The target is the Polymerase beta nucleotidyltransferase domain-containing protein from Archaea.

Target sequence: MAEPEYIIDEAVKGIMALPGSEGVEFIYLYGSVSSGKSHAGSDIDLCIYYSGTDQEAYKFLLSAMSTVDINILDIKLFRQLPLYIRIDVLKGRLLYARYGPKVYEIAYDTLKEYDEFEPRFFDYIGKEAIR

Starting minibinder: SLEVLLEQRGPIVKAVKGAKSNEEKKKIYEEAFNDVLEENGFEDSKNAKEIWKIFLEVMDQLGVLDDHEFVLKLMLKFIKDLKEKLAEKAAQ

Here is the predicted structure of the unmutated complex.
């Protein structure tokens, strides 16, 4: 029986062996598997921060998806996610970092953006939309 | 104020060096940040506290919690940014 940790380790190895992997700044595990609340039917959610253009990132994403079992693993690009999901990613487990200072720079900038879009603002917009 | 944090650097570093786990280290840094917020009248800044907790988790996973000068320097940066943000709001 394959453990989630083995599947995750093999996925990271496969992703990092791809041409273009030098553009990967980090890989995070997030969602229910990261929190330890997974069950047998849960997806393993990986998030890649890829440098370069959006087109280069998308091409790399397609390559990464071809190396994993997409019935088990879901791979997302950090730069394509809504802010609240990017925050959830940062609460997860860091699986790979090319350069530590870049990771905390990305985290700091994301958290600073989150502070500017305070939850009270989203609550206000939601109330108007319902009314 | 920042002067209070500078005076508390020695005691904070000593406490972190004595901690038995990274969870204890993160709690010490979290409490230090909360104390500085309280001293500056920012204790109701729930977002600032949450943001610092998330950032401590990132620093833990990067293996830098024992780089005490680095962690405290980032804490000062957060506090400075928060003070500048509030000063901008007061000037509007």

Every structure and every binding effect described here was computed, not measured in an experiment.

## Trial 1: Q61N

The first mutant carried Q61N, a substitution on helix 3 of the binder. It ranked about level with the starting design, so Q61 stayed. Q61 hydrogen-bonded to the backbone of the target's G92 and L94 and lay against R93 and L94. N61 kept all of these contacts in the model. Asparagine is one methylene shorter but carries the same amide group, which probably explains why so little changed.

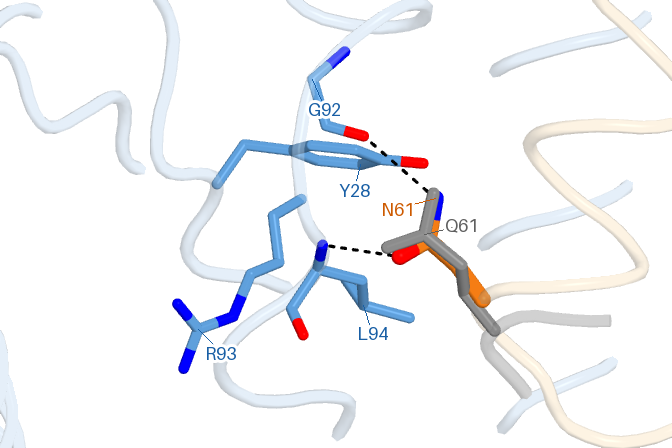
Close-up of Q61N, with the old side chain in gray, the new one in orange and target residues Y28, G92, R93 and L94 in blue. In every panel, a dashed line is a polar contact in that particular model; a bond that most other predictions lack is treated as absent in the text.

## Trial 2: K77S/K85E

Two substitutions on helix 4 came together here, K77S and K85E. Predicted binding was weaker, and neither was kept. K77 had rested on the target's Y108, a contact the short S77 almost entirely gave up. K85 had formed a salt bridge with D115, whereas E85 sat near D115 and E116, both acidic like itself, and touched F122. Charge repulsion is a plausible contributor, but the pose also shifted, Q61 lost its contact with R93, and the two substitutions were never separated.

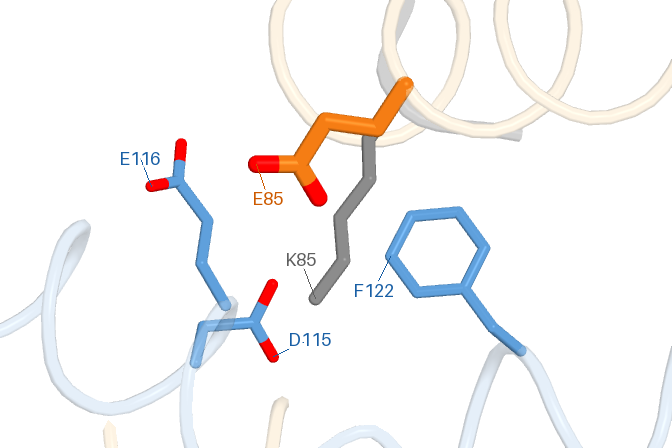
Close-up of K85E beside target residues D115, E116 and F122, with the old binder laid onto the new pose.

## Trial 3: N47R

N47R changed a residue on helix 3. The substitution was expected to enhance affinity, and this mutant became the running best. N47 had hydrogen-bonded to the target's E118 and lain against it. R47 instead hydrogen-bonded to the backbone of Y114 while touching both Y114 and E118, and the binder's neighboring E50 gained a hydrogen bond to Y114. The longer, positively charged side chain probably suited this acidic edge of the target by reaching more of it.

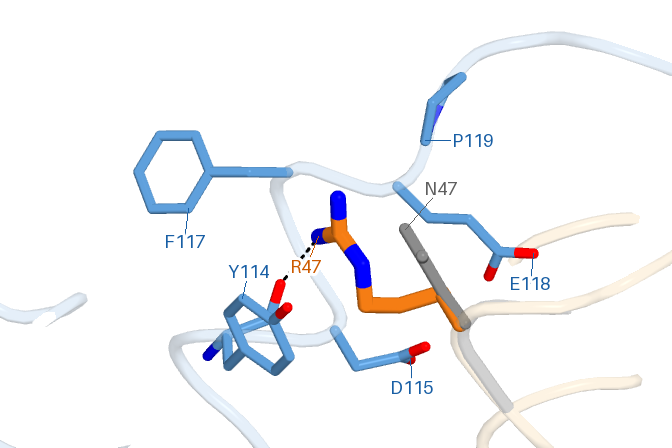
Close-up of N47R near target residues Y114, D115, F117, E118 and P119, with the old binder laid onto the new pose.

## Trial 4: R47Y

The same position was changed again, this time by R47Y. The mutant ranked far lower than the running best, and R47 was retained. R47 had been held by the backbone of Y114 and by contacts with Y114 and E118. With tyrosine there, the prediction did not settle on a trustworthy arrangement, so no new contacts can be read from it. Tyrosine lacks arginine's positive charge, which may matter beside E118, but the model cannot show how the interface was disturbed.

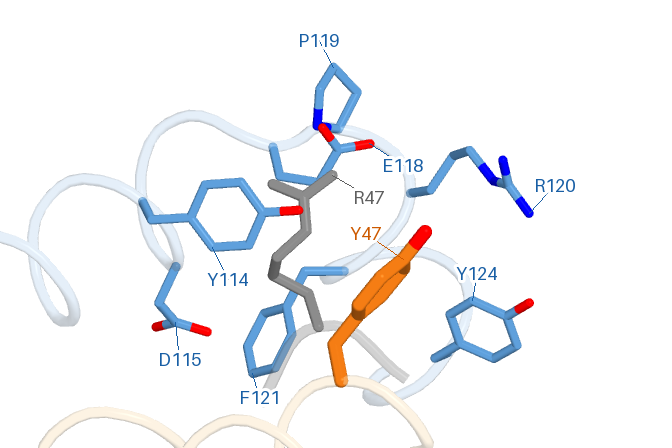
Close-up of R47Y with target residues Y114, D115, E118, P119, R120, F121 and Y124.

## Trial 5: F55L/E88K

This mutant combined F55L, on helix 3, with E88K, on helix 4. It ranked higher, and both substitutions were carried forward. F55 had lain against the target's Y104, A107, Y108 and L111; L55 kept all of those contacts except Y104. Residue 88 had no steady contact with the target before or after. Elsewhere, R47 gained a salt bridge with E118, and D81 gained one with K112. A smaller greasy side chain may fit this surface more easily, but the gain cannot be assigned to either substitution alone.

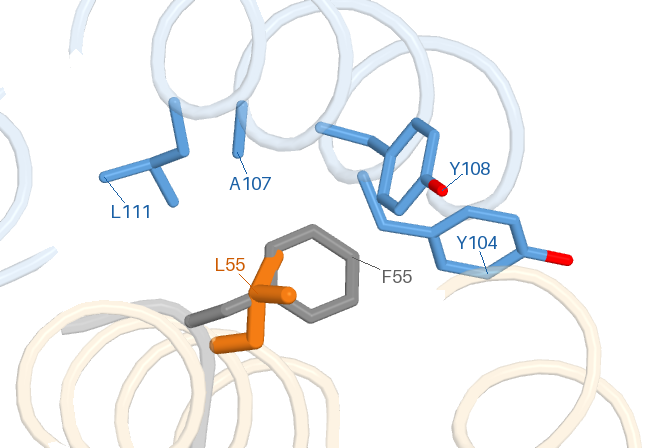
Close-up of F55L with target residues Y104, A107, Y108 and L111.

## Trial 6: Q61L

Q61L replaced the helix 3 glutamine with a leucine of similar size. Predicted binding was far weaker, and Q61 stayed. The glutamine's hydrogen bonds to the backbone of G92 and L94 disappeared, leaving L61 in contact with L94 only. The pose shifted too, and contacts made by R47, I51 and V58 were lost. Leucine cannot hydrogen-bond through its side chain, so it probably left the target's backbone polar groups unsatisfied.

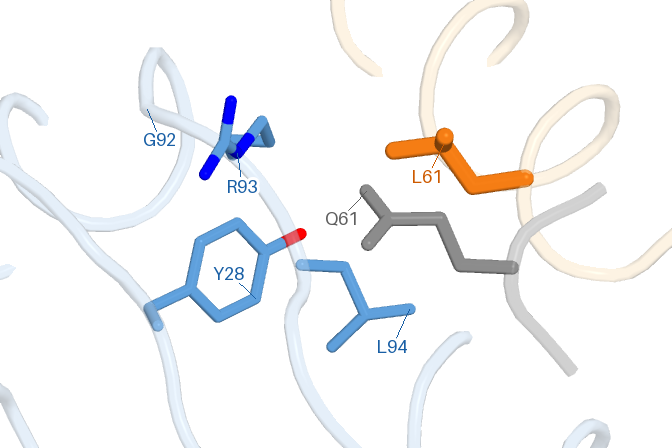
Close-up of Q61L with target residues Y28, G92, R93 and L94.

## Trial 7: R47E/D81A

R47E on helix 3 was paired with D81A on helix 4. The mutant ranked far lower, and neither substitution was adopted. R47 had formed a salt bridge with the target's E118; E47 placed a second negative charge beside it. D81 had hydrogen-bonded to Y108 and formed a salt bridge with K112, and A81 kept only a marginal contact with Y108. Both changes removed favorable charge pairing, a likely reason for the drop, though their shares are unknown.

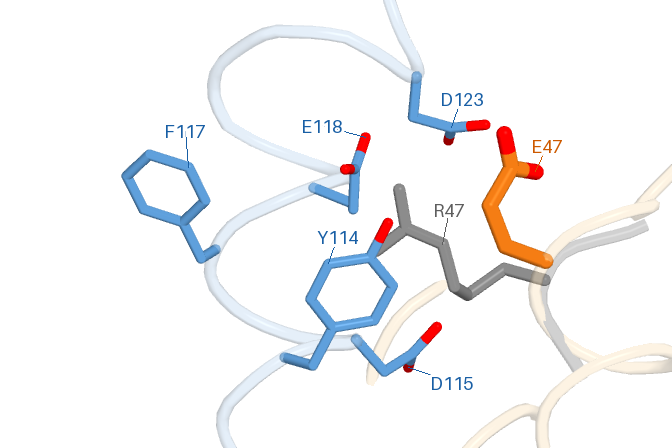
Close-up of R47E, from the R47E/D81A mutant, with target residues Y114, D115, F117, E118 and D123.

## Trial 8: D44W

D44W placed a large aromatic residue in a binder loop. Predicted binding was essentially unchanged, and D44 was kept. The aspartate had made only a marginal contact with the target's R120, and W44 found no lasting partner. A side chain that does not engage the target would be expected to matter little, whatever its size.

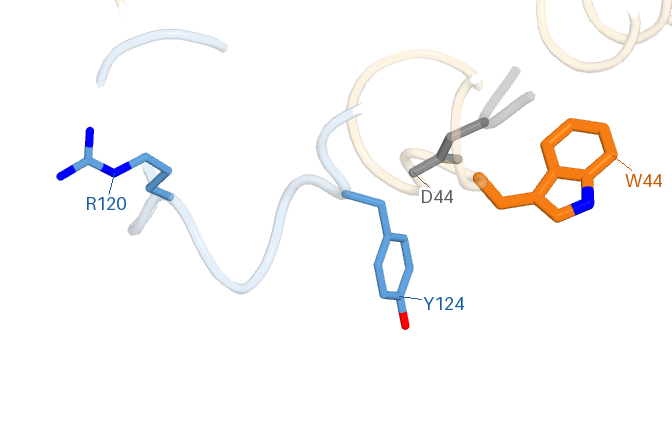
Close-up of D44W with target residues R120 and Y124.

## Trial 9: L62E

L62E introduced a charge on helix 3. It was expected to reduce affinity greatly, and L62 remained. The leucine had lain against L94, G100, V103 and Y104 of the target, whereas E62 touched only L94. Contacts from I51 to Y114 and from V58 to A107 went as well. A negative charge is probably costly to bury in such a largely nonpolar pocket.

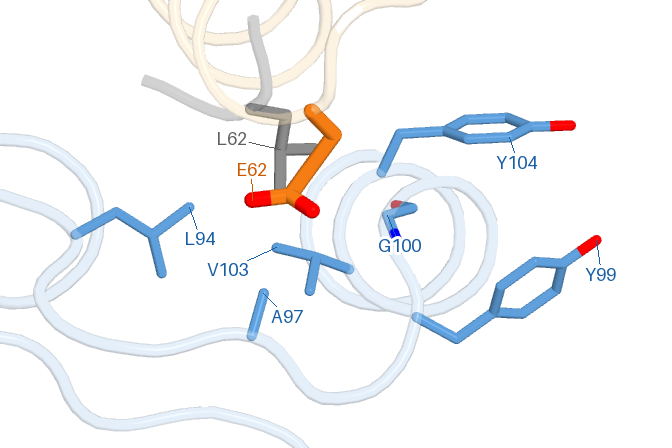
Close-up of L62E with target residues L94, A97, Y99, G100, V103 and Y104.

## Trial 10: L74I

L74I swapped one branched aliphatic residue for another on helix 4. The mutant ranked about the same as the running best, and L74 was kept. The leucine had no steady contact with the target, while I74 met Y104 and Y108 in a somewhat shifted pose. Those extra contacts brought no predicted gain, and the model does not show why.

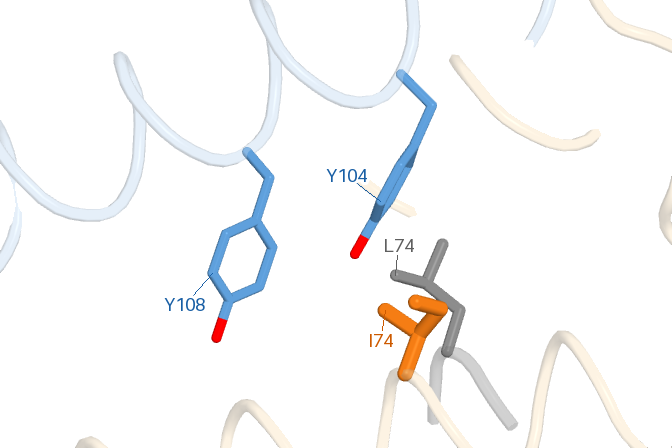
Close-up of L74I with target residues Y104 and Y108.

## Trial 11: K85H

K85H changed the helix 4 lysine that formed a salt bridge with the target's D115. Predicted binding held about level, so K85 stayed. H85 gave up the salt bridge and lay against F122, which the binder's L86 also reached. R47 lost its salt bridge with E118, and I51 its contact with Y114. New aromatic contact may have offset the lost charge pairing.

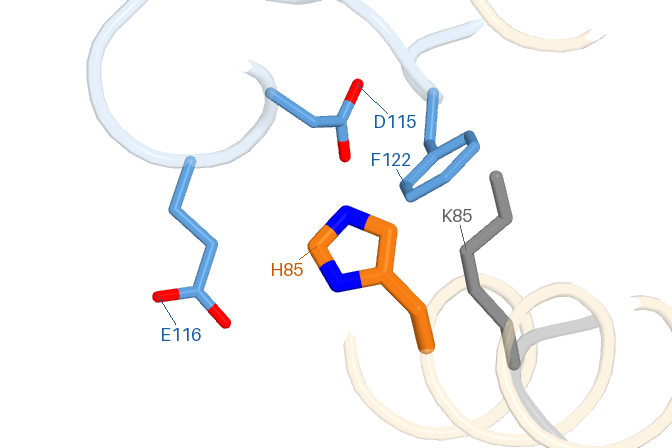
Close-up of K85H with target residues D115, E116 and F122.

## Trial 12: I54K

I54K put a lysine in the middle of helix 3's contact face. The mutant ranked far lower, and I54 was retained. The isoleucine had touched L90, K91 and L111 of the target; K54 kept only L111. The pose shifted, and R47 exchanged its contacts with Y114 and E118 for a salt bridge with D115. New contacts from Q61 to Y28 and F70 to P101 did not rescue the ranking. Lysine's charge probably suits this site poorly, being set among leucines and close to the target's own K91.

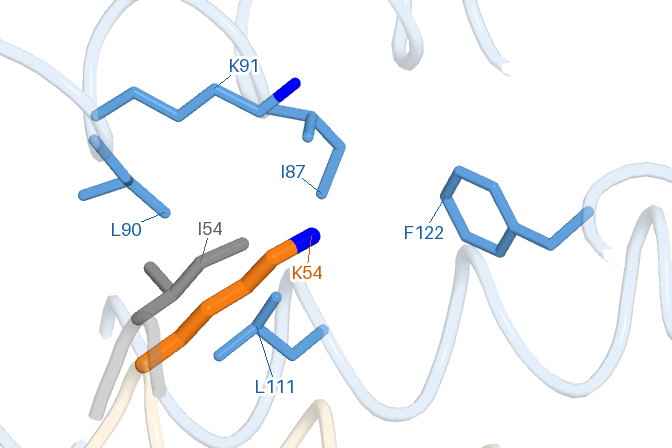
Close-up of I54K with target residues I87, L90, K91, L111 and F122.

## Trial 13: Q61Y

Q61Y tested a bulky aromatic residue at the helix 3 glutamine. Predicted binding was far weaker, and Q61 was kept again. The glutamine's hydrogen bonds to the backbone of G92 and L94 could not be traced in the mutant, because the predicted arrangement was unreliable. Tyrosine is much larger than glutamine and lacks its amide, so poor fit is a reasonable but unproven explanation.

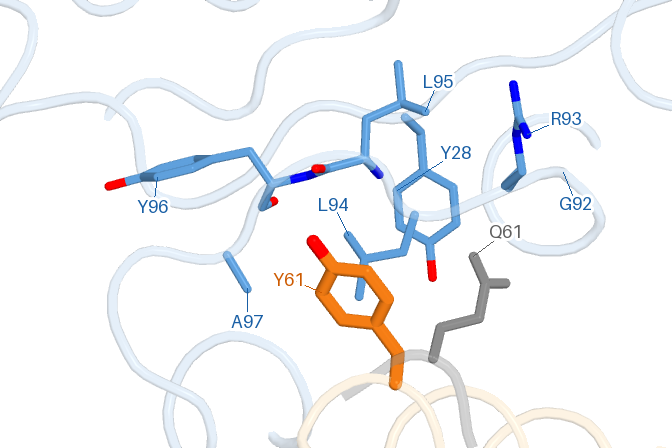
Close-up of Q61Y with target residues Y28, G92, R93, L94, L95, Y96 and A97.

## Trial 14: K85R

K85R exchanged one basic residue for another on helix 4. The ranking barely moved, and K85 remained. R85 preserved the salt bridge with the target's D115 and added contact with D115 and E116. Since the positive charge was conserved, a similar result is unsurprising, and the extra contact earned no clear predicted advantage.

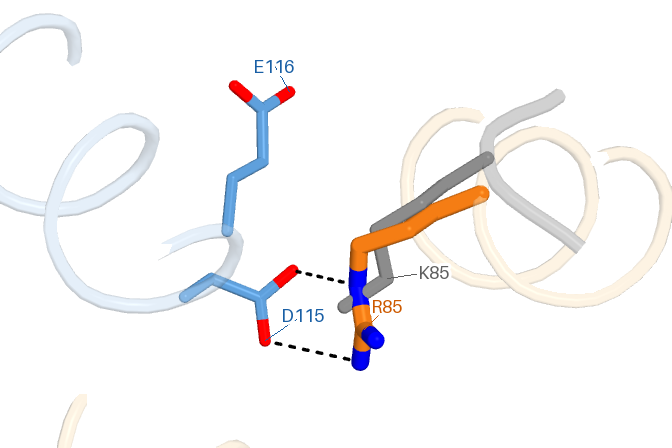
Close-up of K85R with target residues D115 and E116.

## Trial 15: R47E/L62M

R47E returned, now joined by L62M, also on helix 3. This mutant was predicted to bind less well, and neither substitution was kept. E47 lost R47's links to Y114 and E118 and lay against F121 instead. M62 held on to G100 and Y104 but lost L94 and V103. The pose shifted, I51 lost Y114, and the binder's K77 came near the target's K112, which has the same charge. Losing arginine's positive charge beside acidic residues may have contributed, but the two substitutions cannot be disentangled.

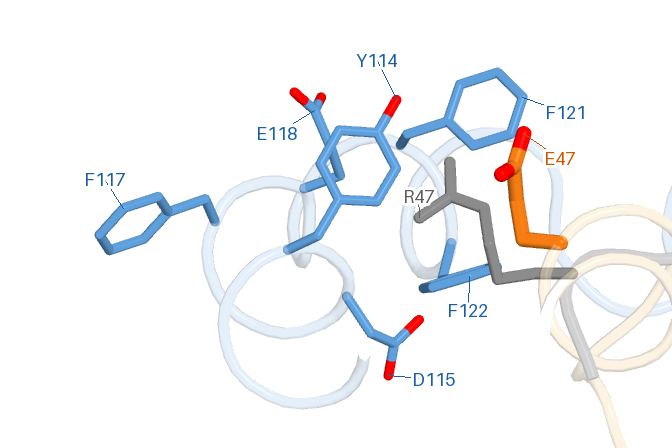
Close-up of R47E, from the R47E/L62M mutant, with target residues Y114, D115, F117, E118, F121 and F122.

## Trial 16: R47N

R47N restored the original asparagine in the context of the later substitutions. Predicted binding was about equal, and the running best kept R47. The arginine's hydrogen bond, salt bridge and contacts at Y114 and E118 all vanished, leaving N47 just grazing D115 in a shifted pose. These losses would suggest a weaker design, so the contacts do not explain the level result.

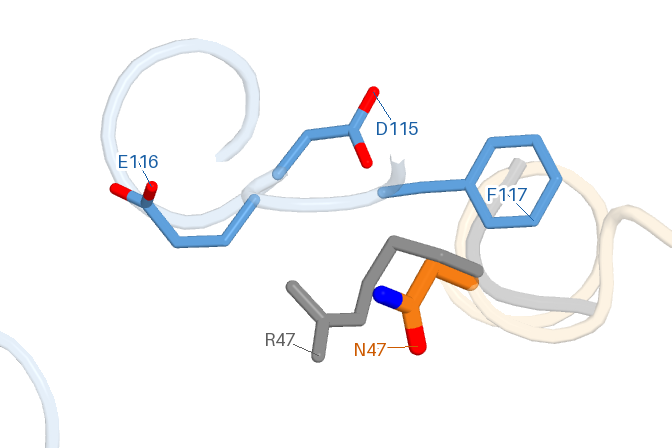
Close-up of R47N near target residues D115, E116 and F117, with the old binder laid onto the new pose.

## Trial 17: R47V/V58M

R47V and V58M were made together on helix 3. The mutant ranked far lower, and both were dropped. V47 lost R47's polar links to Y114 and E118 and settled against F121 and Y124. M58 kept V58's contact with A107 and added V103 and Y104, while Q61 lost R93. Valine offers neither charge nor hydrogen bonding at position 47, a possible cause, though V58M may share the blame.

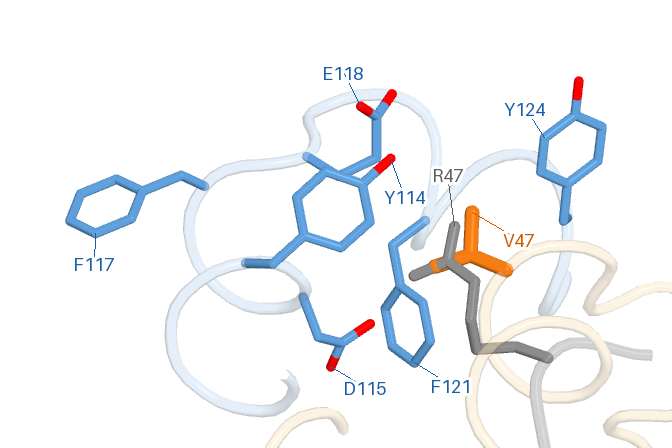
Close-up of R47V with target residues Y114, D115, F117, E118, F121 and Y124.

## Trial 18: L74K

L74K placed a lysine on helix 4. It was expected to enhance affinity, and the mutant became the running best. L74 had no steady contact with the target, whereas K74 lay against Y104. The pose shifted, and R47 lost its salt bridge with E118. Lysine's long chain can rest on an aromatic ring while its charge stays in water, which may have helped; contact alone is a weak explanation, since I74 also touched Y104 without a gain.

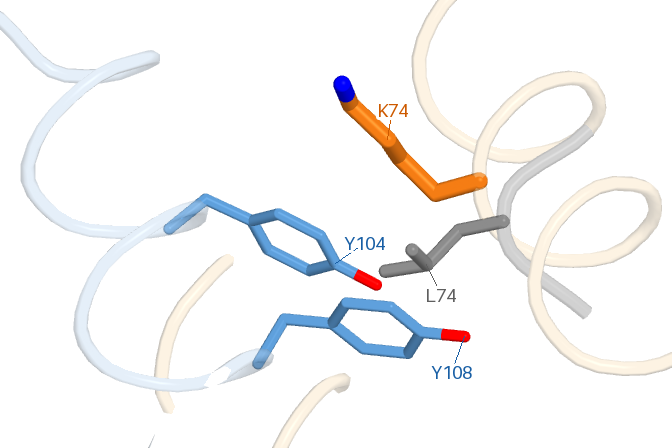
Close-up of L74K with target residues Y104 and Y108.

## The final design and what this target wants

The overall best was the L74K mutant, which carries N47R/F55L/E88K/L74K relative to the start and ranked far higher than the starting design.

Final sequence: SLEVLLEQRGPIVKAVKGAKSNEEKKKIYEEAFNDVLEENGFEDSKRAKEIWKILLEVMDQLGVLDDHEFVLKKMLKFIKDLKEKLAKKAAQ

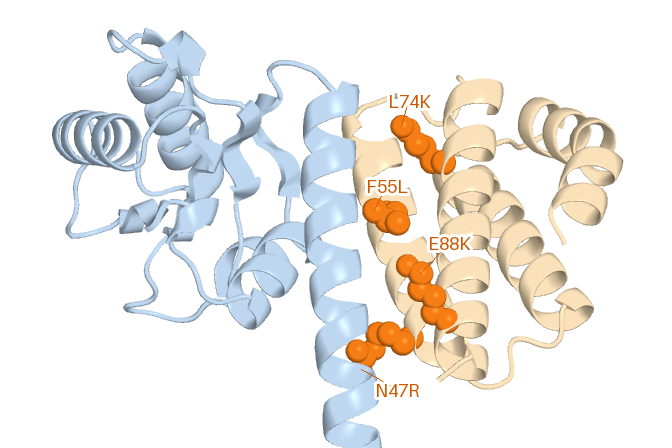
The whole final complex, with the target in pale blue, the binder in pale orange and the side chains that differ from the start as orange spheres.

The predictions favor a nonpolar helix 3 face against the target's L90, L94, V103, A107 and L111. I54 and L62 carry much of it, and a charge at either was predicted to be very costly. Leucine at 55 fits this face, though its benefit was never separated from E88K.

Position 61 favors a side-chain amide that can hydrogen-bond to the backbone of G92 and L94: glutamine and asparagine served equally, while leucine and tyrosine did badly.

At position 47, near Y114 and E118, arginine is a sound choice, but its advantage over asparagine appeared only in the earlier background. Tyrosine is best avoided; glutamate and valine also look unfavorable, though each was tested only alongside another substitution.

On helix 4, lysine is favored at 74, beside Y104. Position 85, near D115, tolerates lysine, arginine or histidine, so the salt bridge seems dispensable; glutamate is suspect, but was tried only with K77S. D81, which pairs with Y108 and K112, is worth keeping, with the caution that its loss was tested only together with R47E.